# Shaping a nanobody against a 2'-5' RNA ligase

The surface covered by this nanobody consisted mostly of loops, bordered by parts of helices and strands, and it mixed charged groups with hydrophobic side chains. It belonged to a 2'-5' RNA ligase from Sphingomonadales. All structures and effects described here came from computational prediction, and none was measured.

Target sequence: MNKPIIMTAQLGKADFAWANGLRQRYFPPERNVIDAHITLFHHLPPQALDEVKAAIIGLTSSLPTPEAHLSGLIHLGHGVAYRLHAPDLLALRMELAERFAGLLVAQDQQTPRLHITIQNKVSARESKSLFNQLSAGFEPRRFSIHGIGLHYYLDGPWQTIRTWPFRGS

Starting nanobody: EVQLVESGGGLVQPGRSLTLSCAASGFTVSDKAMGWYRQAPGKQRELVAAIAGDVTKYADSVKGRFTISRDNAKNSIYLQMNSLRPEDTALYYCARIKQFSDDDFDGVWGQGTQVTVSS

Predicted starting complex, target first:
């Protein structure tokens, strides 16, 4: 298939349901085309699919489930996201970025702020109000990161190619 | 010129079924993400169902009752609506979806077809 590839960190079922429920509540329903997700790479070329799969297999086969928790909120200007603290996942992401250096679009060349967006494309006032509300009640929450997923970007919806669980001890 | 023409709306009783159609011209539906949206009075327009490649997605409120489909030979998409409820009353729009990430939406809309569910 000749479509861009997206790489994500795979959430456990309970954490996915929780985050996706927040998207159902706060994301504008006209724009809520994709489910809750943690993006590692936004745009990889489809011609590199086999190389990308091999790198994921190599890393996930030897690494344990990374420690992860939500560490706070991010005000996106016109939206809100939860910040994810997962240093080993970030290290894995940066190792992959080094392996893929010639393949990355500008957005993916930067060190990412790992996050889960629950609202976007609203007014700055609406997003600031939600940010303040959620920040006031915020408590750190352990998040289960089960593996790495690859998806085709289909002009809106994503088509999952495959997921690879972390298999290490 | 890109055009989307919806048809098949009307007045139906609760519990009945209705099929909406959307004929596309100016592009090939099989190559694009396509969707049905609806807007009830006083509410924001919302995604009802989407189809892209072999992937379908549904709003929670319609899962199990509505089915989106595509006929590539007719360059059309359909929405089969079963077990209709009064809260399904809305203006239904066909759309070509183009949304990269959560930030950009560059879609094309039809003019809409009215569905009214009332006894």
């Amino acid at each position: 298939m000749n479509k861009p590839i997206i790489m994500t960190a795979q959430l456990g079922k309970a954490d996915f349901a929780w985050a996706n429920g927040l998207r159902q509540r706060y994301f504008p329903p006209e724009r809520n085309v994709i489910d809750a997700h943690i993006t590692l790479f936004h745009h990889l070329p489809p011609q590199a699919l086999d190389e990308v799969k091999a790198a994921i297999i190599g890393l996930t086969s030897s690494l344990p489930t990374p420690e992860a928790h939500l560490s706070g909120l991010i005000h996106l200007g016109h939206g809100v996201a939860y910040r994810l603290h997962a240093p080993d996942l970030l290290a894995l992401r940066m190792e992959l970025a080094e392996r893929f250096a010639g393949l990355l679009v500008a957005q993916d060349q930067q060190t990412p702020r790992l996050h889960i967006t629950i609202q976007n494309k609203v007014s700055a006032r609406e997003s600031k109000s939600l940010f303040n509300q959620l920040s006031a009640g915020f408590e750190p929450r352990r998040f289960s990161i089960h593996g790495i997923g690859l998806h085709y970007y289909l002009d809106g919806p994503w088509q999952t190619i495959r997921t690879w669980p972390f298999r290490g001890s | 010129e890109v055009q989307l023409v919806e048809s098949g709306g009307g007045l139906v009783q609760p519990g009945r079924s209705l099929t909406l159609s959307c004929a596309a011209s100016g592009f090939t539906v099989s190559d694009k993400a396509m969707g049905w949206y609806r807007q009830a009075p006083g509410k924001q327009r919302e995604l009802v169902a989407a189809i892209a490649g072999d992937v379908t997605k549904y709003a929670d409120s319609v899962k199990g009752r509505f089915t989106i489909s595509r006929d590539n030979a007719k360059n059309s998409i359909y929405l089969q609506m079963n077990s209709l409820r009064p809260e399904d009353t809305a203006l239904y729009y066909c759309a070509r979806i183009k949304q990269f990430s959560d930030d950009d939406f560059d879609g094309v809309w039809g003019q809409g077809t009215q569905v009214t569910v009332s006894s």

Residues are numbered sequentially along each chain, without an antibody numbering scheme. At the start, the binder's framework lay against target Pro29, Glu30 and Val33. Among its binding loops, CDR1 touched target Asp155, CDR2 reached from Val33 and Asp35 to Leu154 and Gln159, and CDR3 met Arg23, Phe27, Arg31, Tyr153 and Asp155. Each variant was compared with its parent, the best design up to that point.

## 1. Lys57Met/Lys98Val

Lys57 in CDR2 formed a salt bridge with target Asp35, rested on Val33 and hydrogen-bonded to that valine's backbone. Lys98 in CDR3 only grazed target Asp155. The calculation strongly disfavored the pair, and the binder could no longer be placed reliably. Both swaps removed positive charge near an aspartate, a plausible cost, but their shares could not be separated.

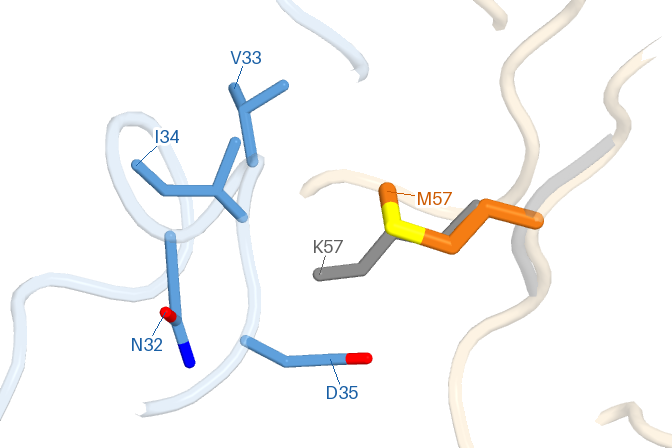
Lys57Met is overlaid on the parent's pose near target Val33 and Asp35, with the old side chain gray, the new one orange and target residues blue. In every panel, a dashed line is a polar contact in that particular model; a bond that most other predictions lack is treated as absent in the text.

## 2. Gly53Tyr/Phe100Tyr

Gly53 in CDR2 scarcely reached target Leu154, while Phe100 in CDR3 leaned on target Tyr153 and bonded to it through its own backbone. This variant was strongly favored and became the parent. Tyr53 lay against target Lys3 and Leu154, and Tyr100 kept the contacts of phenylalanine. The added packing at position 53 was a likely explanation, although neither swap was tested alone.

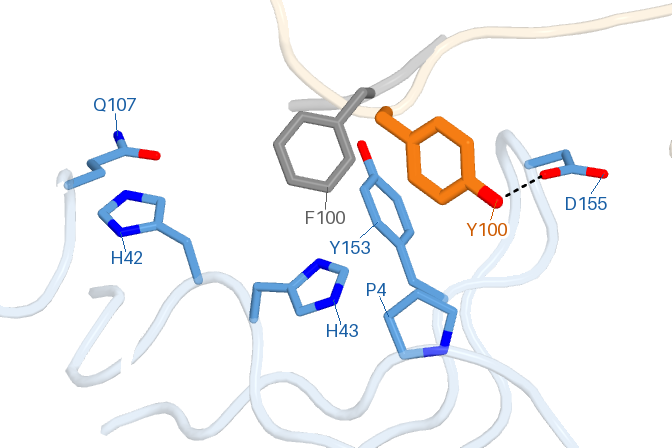
Phe100Tyr is shown with target His42, His43 and Tyr153.

## 3. Tyr53Trp/Val55Asn

In CDR2, Tyr53 touched target Lys3 and Leu154, and Val55 touched Leu154 and Gln159. Replacing both was heavily disfavored, and no dependable binding arrangement emerged. Tryptophan may have been too bulky, or polar asparagine a poor neighbor for the leucine.

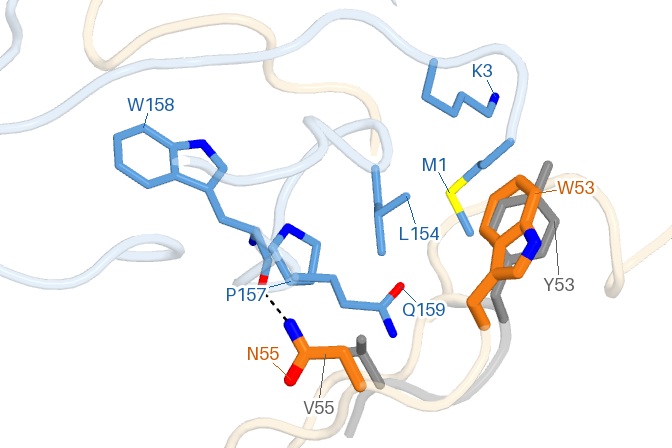
Tyr53Trp/Val55Asn appears beside target Lys3, Leu154 and Gln159.

## 4. Tyr100Leu/Ser101Gly

Tyr100 held target Tyr153 through packing and a backbone hydrogen bond, while its CDR3 neighbor Ser101 merely brushed that residue. The calculation was essentially indifferent, so the parent stayed. Leu100 preserved both interactions, and Gly101 made no lasting contact. Apparently neither the ring at position 100 nor the serine hydroxyl was essential in this parent.

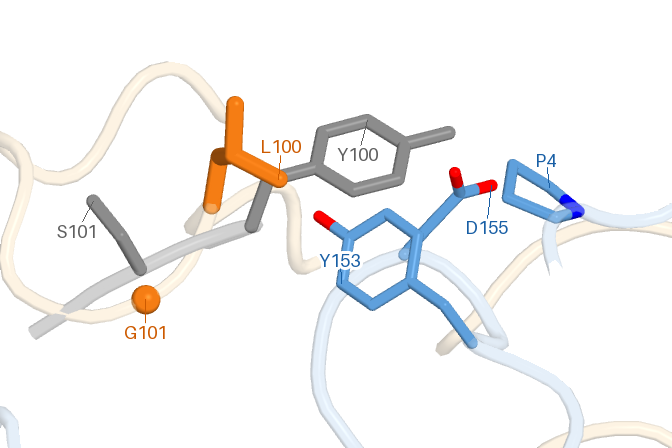
Tyr100Leu/Ser101Gly is drawn with target Pro4, Tyr153 and Asp155.

## 5. Gln99Phe/Tyr100Ile

Gln99 in CDR3 hydrogen-bonded to the backbone of target Arg31 and touched Val33, while its own backbone bonded to Tyr153 and Asp155. Tyr100 lay on target Tyr153. The double swap was disfavored by a wide margin.

Phe99 kept its backbone bonds and packed against target Arg31 and Val33, but could not supply the side-chain hydrogen bond. Ile100 had no stable contact, and binder Asp102 lost its salt bridge to target Arg23. A large ring next to a β-branched residue may have shifted the loop.

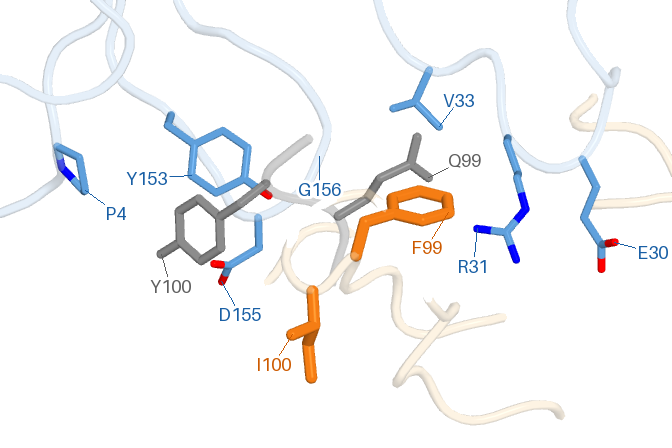
Gln99Phe/Tyr100Ile is shown among target Arg31, Val33, Tyr153 and Asp155.

## 6. Lys98Val

This swap changed only Lys98, with its marginal contact to target Asp155. The calculation strongly disfavored it and gave no trustworthy placement. So faint a contact did not explain the loss; lysine may have supported the shape of CDR3 or offered longer-range attraction to the aspartate.

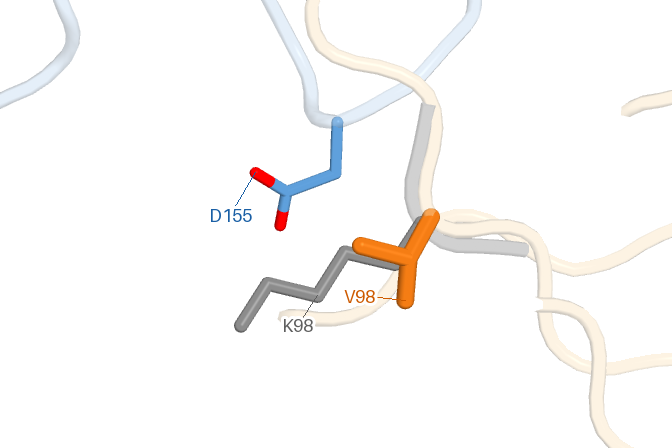
Lys98Val appears with target Asp155.

## 7. Lys57Phe

Here the single swap fell on Lys57, the partner of target Val33 and Asp35. Phenylalanine was sharply disfavored, leaving the binder's position uncertain. A ring could in principle cover valine, but it could form neither the salt bridge nor the side-chain hydrogen bond, which probably mattered more.

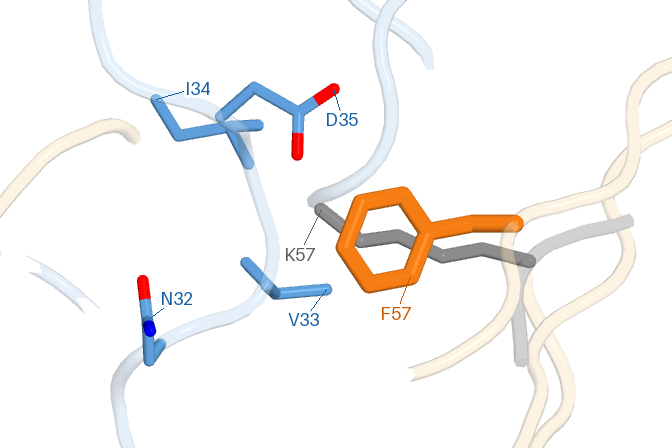
Lys57Phe is drawn beside target Asn32, Val33, Ile34 and Asp35.

## 8. Ala52Ile/Ser101Val

Ala52 in CDR2 sat against target Leu154 and Pro157, and Ser101 lightly touched Tyr153. The calculation disfavored this combination. Ile52 retained only Leu154, while Val101 reached target His42 and Tyr153. Binder Lys98 gained a salt bridge to target Asp155, but backbone hydrogen bonds from binder Leu47 to target Pro29 and from binder Tyr100 to target Tyr153 disappeared. Added bulk at either site may have nudged the binder out of register.

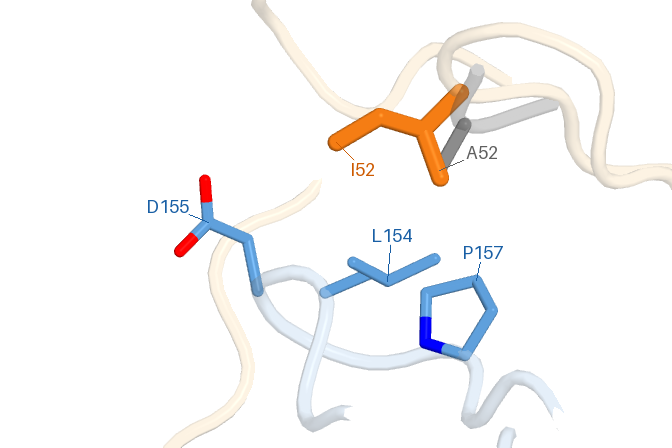
Ala52Ile is shown with target Leu154, Asp155 and Pro157.

## 9. Lys57Val/Asp102Ile

Lys57 paired with target Asp35, while Asp102 in CDR3 paired with target Arg23 and touched Phe27 and Asn120. The variant was strongly disfavored, with no reliable model of the complex. Removing two salt bridges was the likely cause, though the separate value of Asp102 remained unknown.

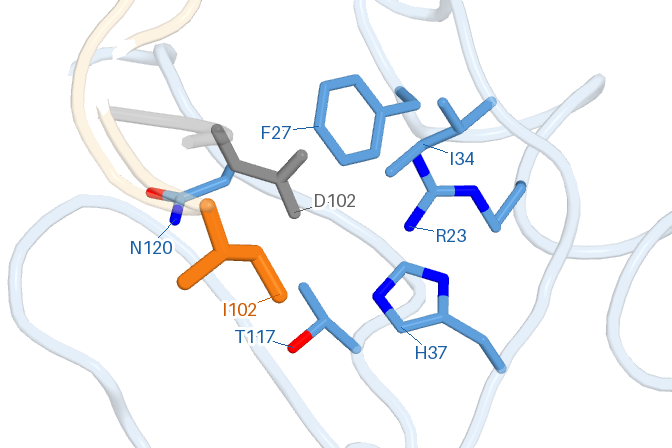
Asp102Ile appears near target Arg23, Phe27 and Asn120.

## 10. Gln99Arg

Gln99 linked target Arg31 and Val33 on one side to Tyr153 and Asp155 on the other. Arginine in its place was heavily disfavored by the calculation, which could not dock the variant with confidence. A longer, positive side chain may have been crowded or repelled by target Arg31.

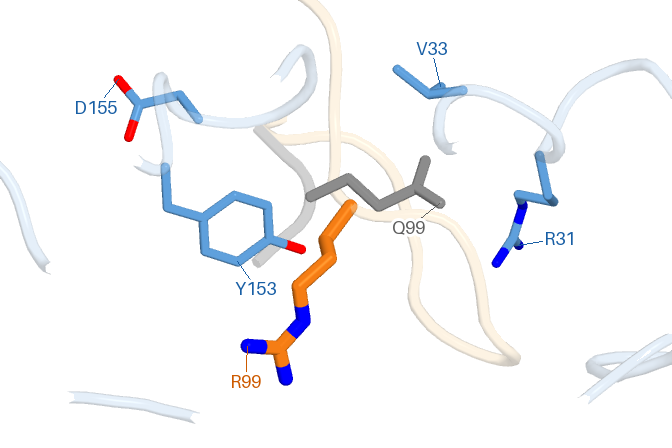
Gln99Arg is superimposed on the parent's pose beside target Arg31, Val33, Tyr153 and Asp155.

## 11. Ser101Tyr

Ser101 made only glancing contact with target Tyr153. The calculation strongly favored tyrosine, and this variant became the parent.

Tyr101 nestled among target Ile6, Ile34, His37, Thr39, His42 and Trp158, and hydrogen-bonded to Thr39. Binder Asp102 gained a hydrogen bond to target Asn120, and the backbone of binder Asp103 gained one to target Arg31. Some CDR2 contacts lapsed, including the bond from Lys57 to target Val33. Tyrosine probably suited this pocket because its ring filled hydrophobic and aromatic space beyond serine's reach, while its hydroxyl found a polar partner.

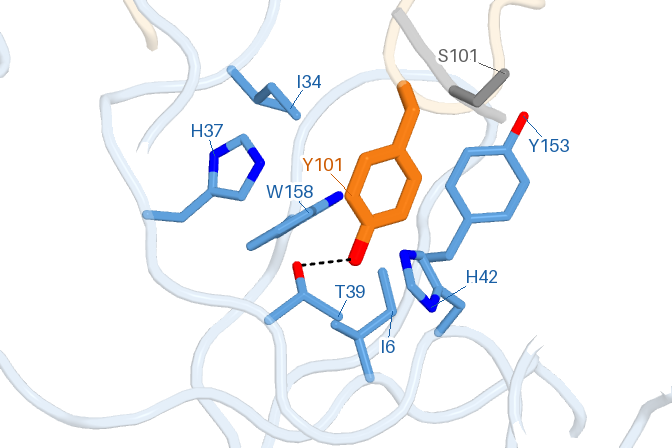
Ser101Tyr is shown with target Ile6, Ile34, His37, Thr39, His42 and Trp158.

## 12. Gln99Met/Tyr101Ser

Gln99 now bonded to target Arg31 and Asp155, and Tyr101 occupied the pocket around target Thr39. Together the swaps were strongly disfavored. Met99 touched target Val33 and made backbone bonds to Tyr153 and Asp155, but Ser101 only skimmed Tyr153, and binder Asp102 lost its salt bridge. The emptied pocket was probably the main cost, although methionine could have contributed.

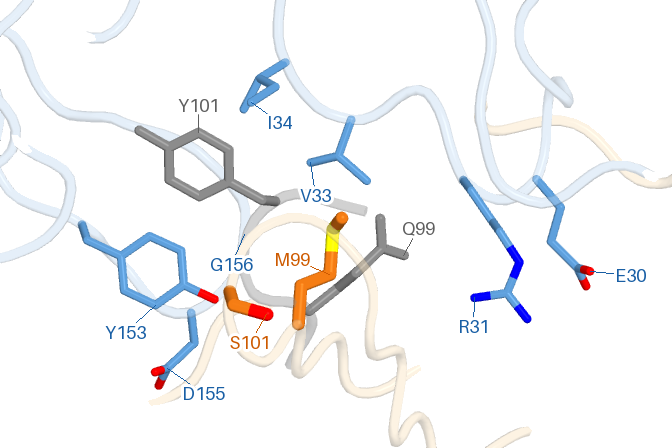
Gln99Met/Tyr101Ser is drawn with target Arg31, Val33, Ile34 and Tyr153.

## 13. Gln99Ile

Gln99 rested on target Arg31 and hydrogen-bonded to its backbone, besides sharing a backbone bond with Asp155. Isoleucine was neither clearly favored nor disfavored, and the parent was kept. Ile99 packed against target Arg31 and Val33, with backbone bonds to Tyr153 and Asp155. Gains such as these seemed to offset the missing amide and the contacts lost by binder Tyr100 and Tyr101.

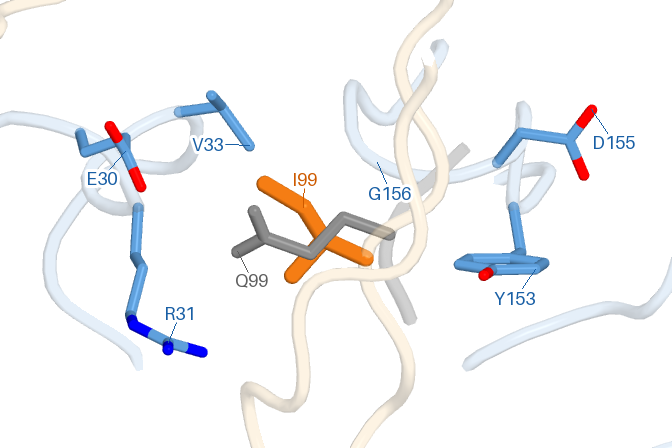
Gln99Ile appears among target Arg31, Val33, Tyr153 and Asp155.

## 14. Tyr53Arg

Tyr53 lay across target Met1, Lys3 and Leu154. The calculation rated arginine about level with it, so tyrosine remained. Arg53 kept the contacts with Met1 and Leu154 and added a hydrogen bond to target Gln159. Its long aliphatic stem probably stood in for the ring.

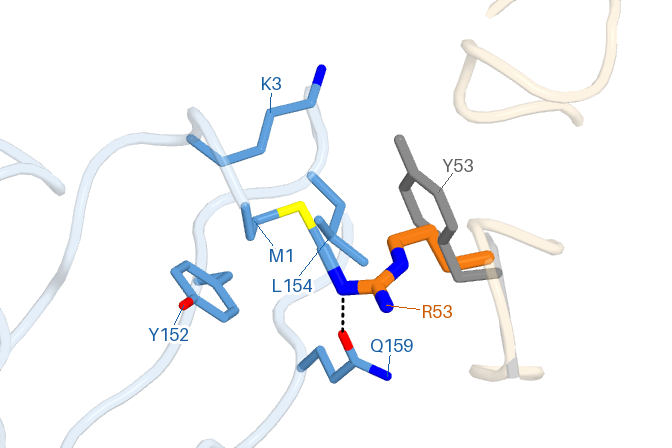
Tyr53Arg is shown beside target Met1, Lys3, Leu154 and Gln159.

## 15. Tyr101Val

Tyr101 contacted the pocket lining and hydrogen-bonded to target Thr39. Valine was disfavored by the calculation. It reached only target Ile34, and binder Asp102 and Asp103 lost their hydrogen bonds to target Asn120 and Arg31. Hydrophobicity alone seemed insufficient without tyrosine's length and polar tip.

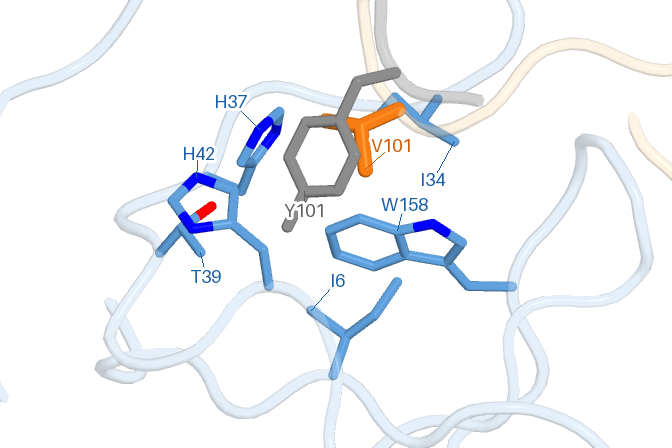
Tyr101Val is drawn with target Ile6, Ile34, His37, Thr39, His42 and Trp158.

## 16. Lys57Met/Gln99Asn

Lys57 touched target Val33 and paired with Asp35, while Gln99 bonded to Arg31 and Asp155. The calculation strongly disfavored the variant and settled on no dependable arrangement. Loss of the charge at position 57 fitted the earlier results, and the shorter asparagine may also have fallen short of target Arg31.

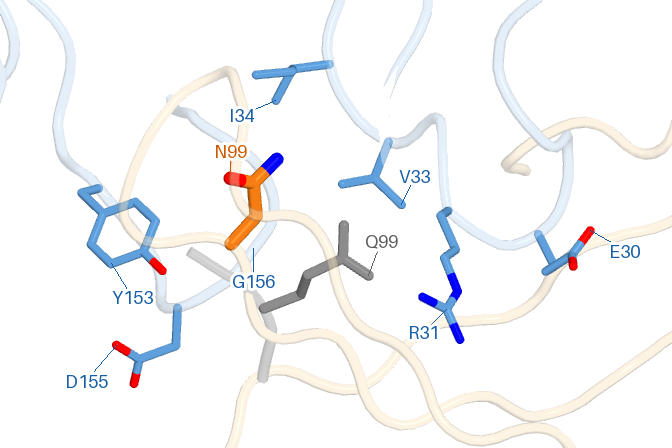
Gln99Asn appears with target Arg31, Val33, Tyr153 and Asp155.

## What this target wants from a binder

The best design was variant 11, carrying Gly53Tyr/Phe100Tyr/Ser101Tyr. The calculation strongly favored it over the start and modelled its interface with confidence.

Final nanobody: EVQLVESGGGLVQPGRSLTLSCAASGFTVSDKAMGWYRQAPGKQRELVAAIAYDVTKYADSVKGRFTISRDNAKNSIYLQMNSLRPEDTALYYCARIKQYYDDDFDGVWGQGTQVTVSS

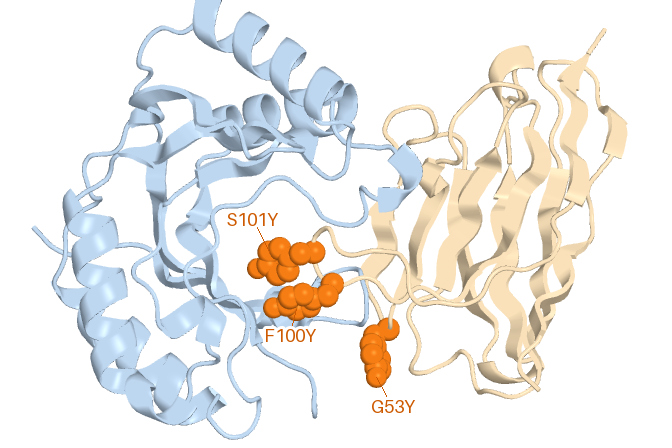
The whole final complex is shown with the target pale blue, the binder pale orange and the side chains that differ from the start as orange spheres.

The predictions most clearly favored tyrosine at binder position 101, filling the pocket lined by target Ile6, Ile34 and Trp158 and bonding to Thr39. They also favored keeping binder Lys57 opposite target Asp35, and binder Lys98 despite its sparse contacts. Binder Asp102 paired with target Arg23, but was never changed alone, and the framework contacts with target Pro29 and Glu30 went untested.

Other binder positions allowed some choice. Position 53 accepted tyrosine or arginine, both long enough to cover target Leu154. Position 99 accepted glutamine or isoleucine, and position 100 tolerated leucine alongside Gly101 in an earlier parent.

For predicted binding, the changes to avoid were a small side chain at 101, arginine at 99, and hydrophobic replacements for Lys57 or Lys98. Ile52, Trp53, Asn55, Ile100 and Ile102, like phenylalanine, methionine and asparagine at 99, appeared only in disfavored pairs, so their individual effects remained unresolved.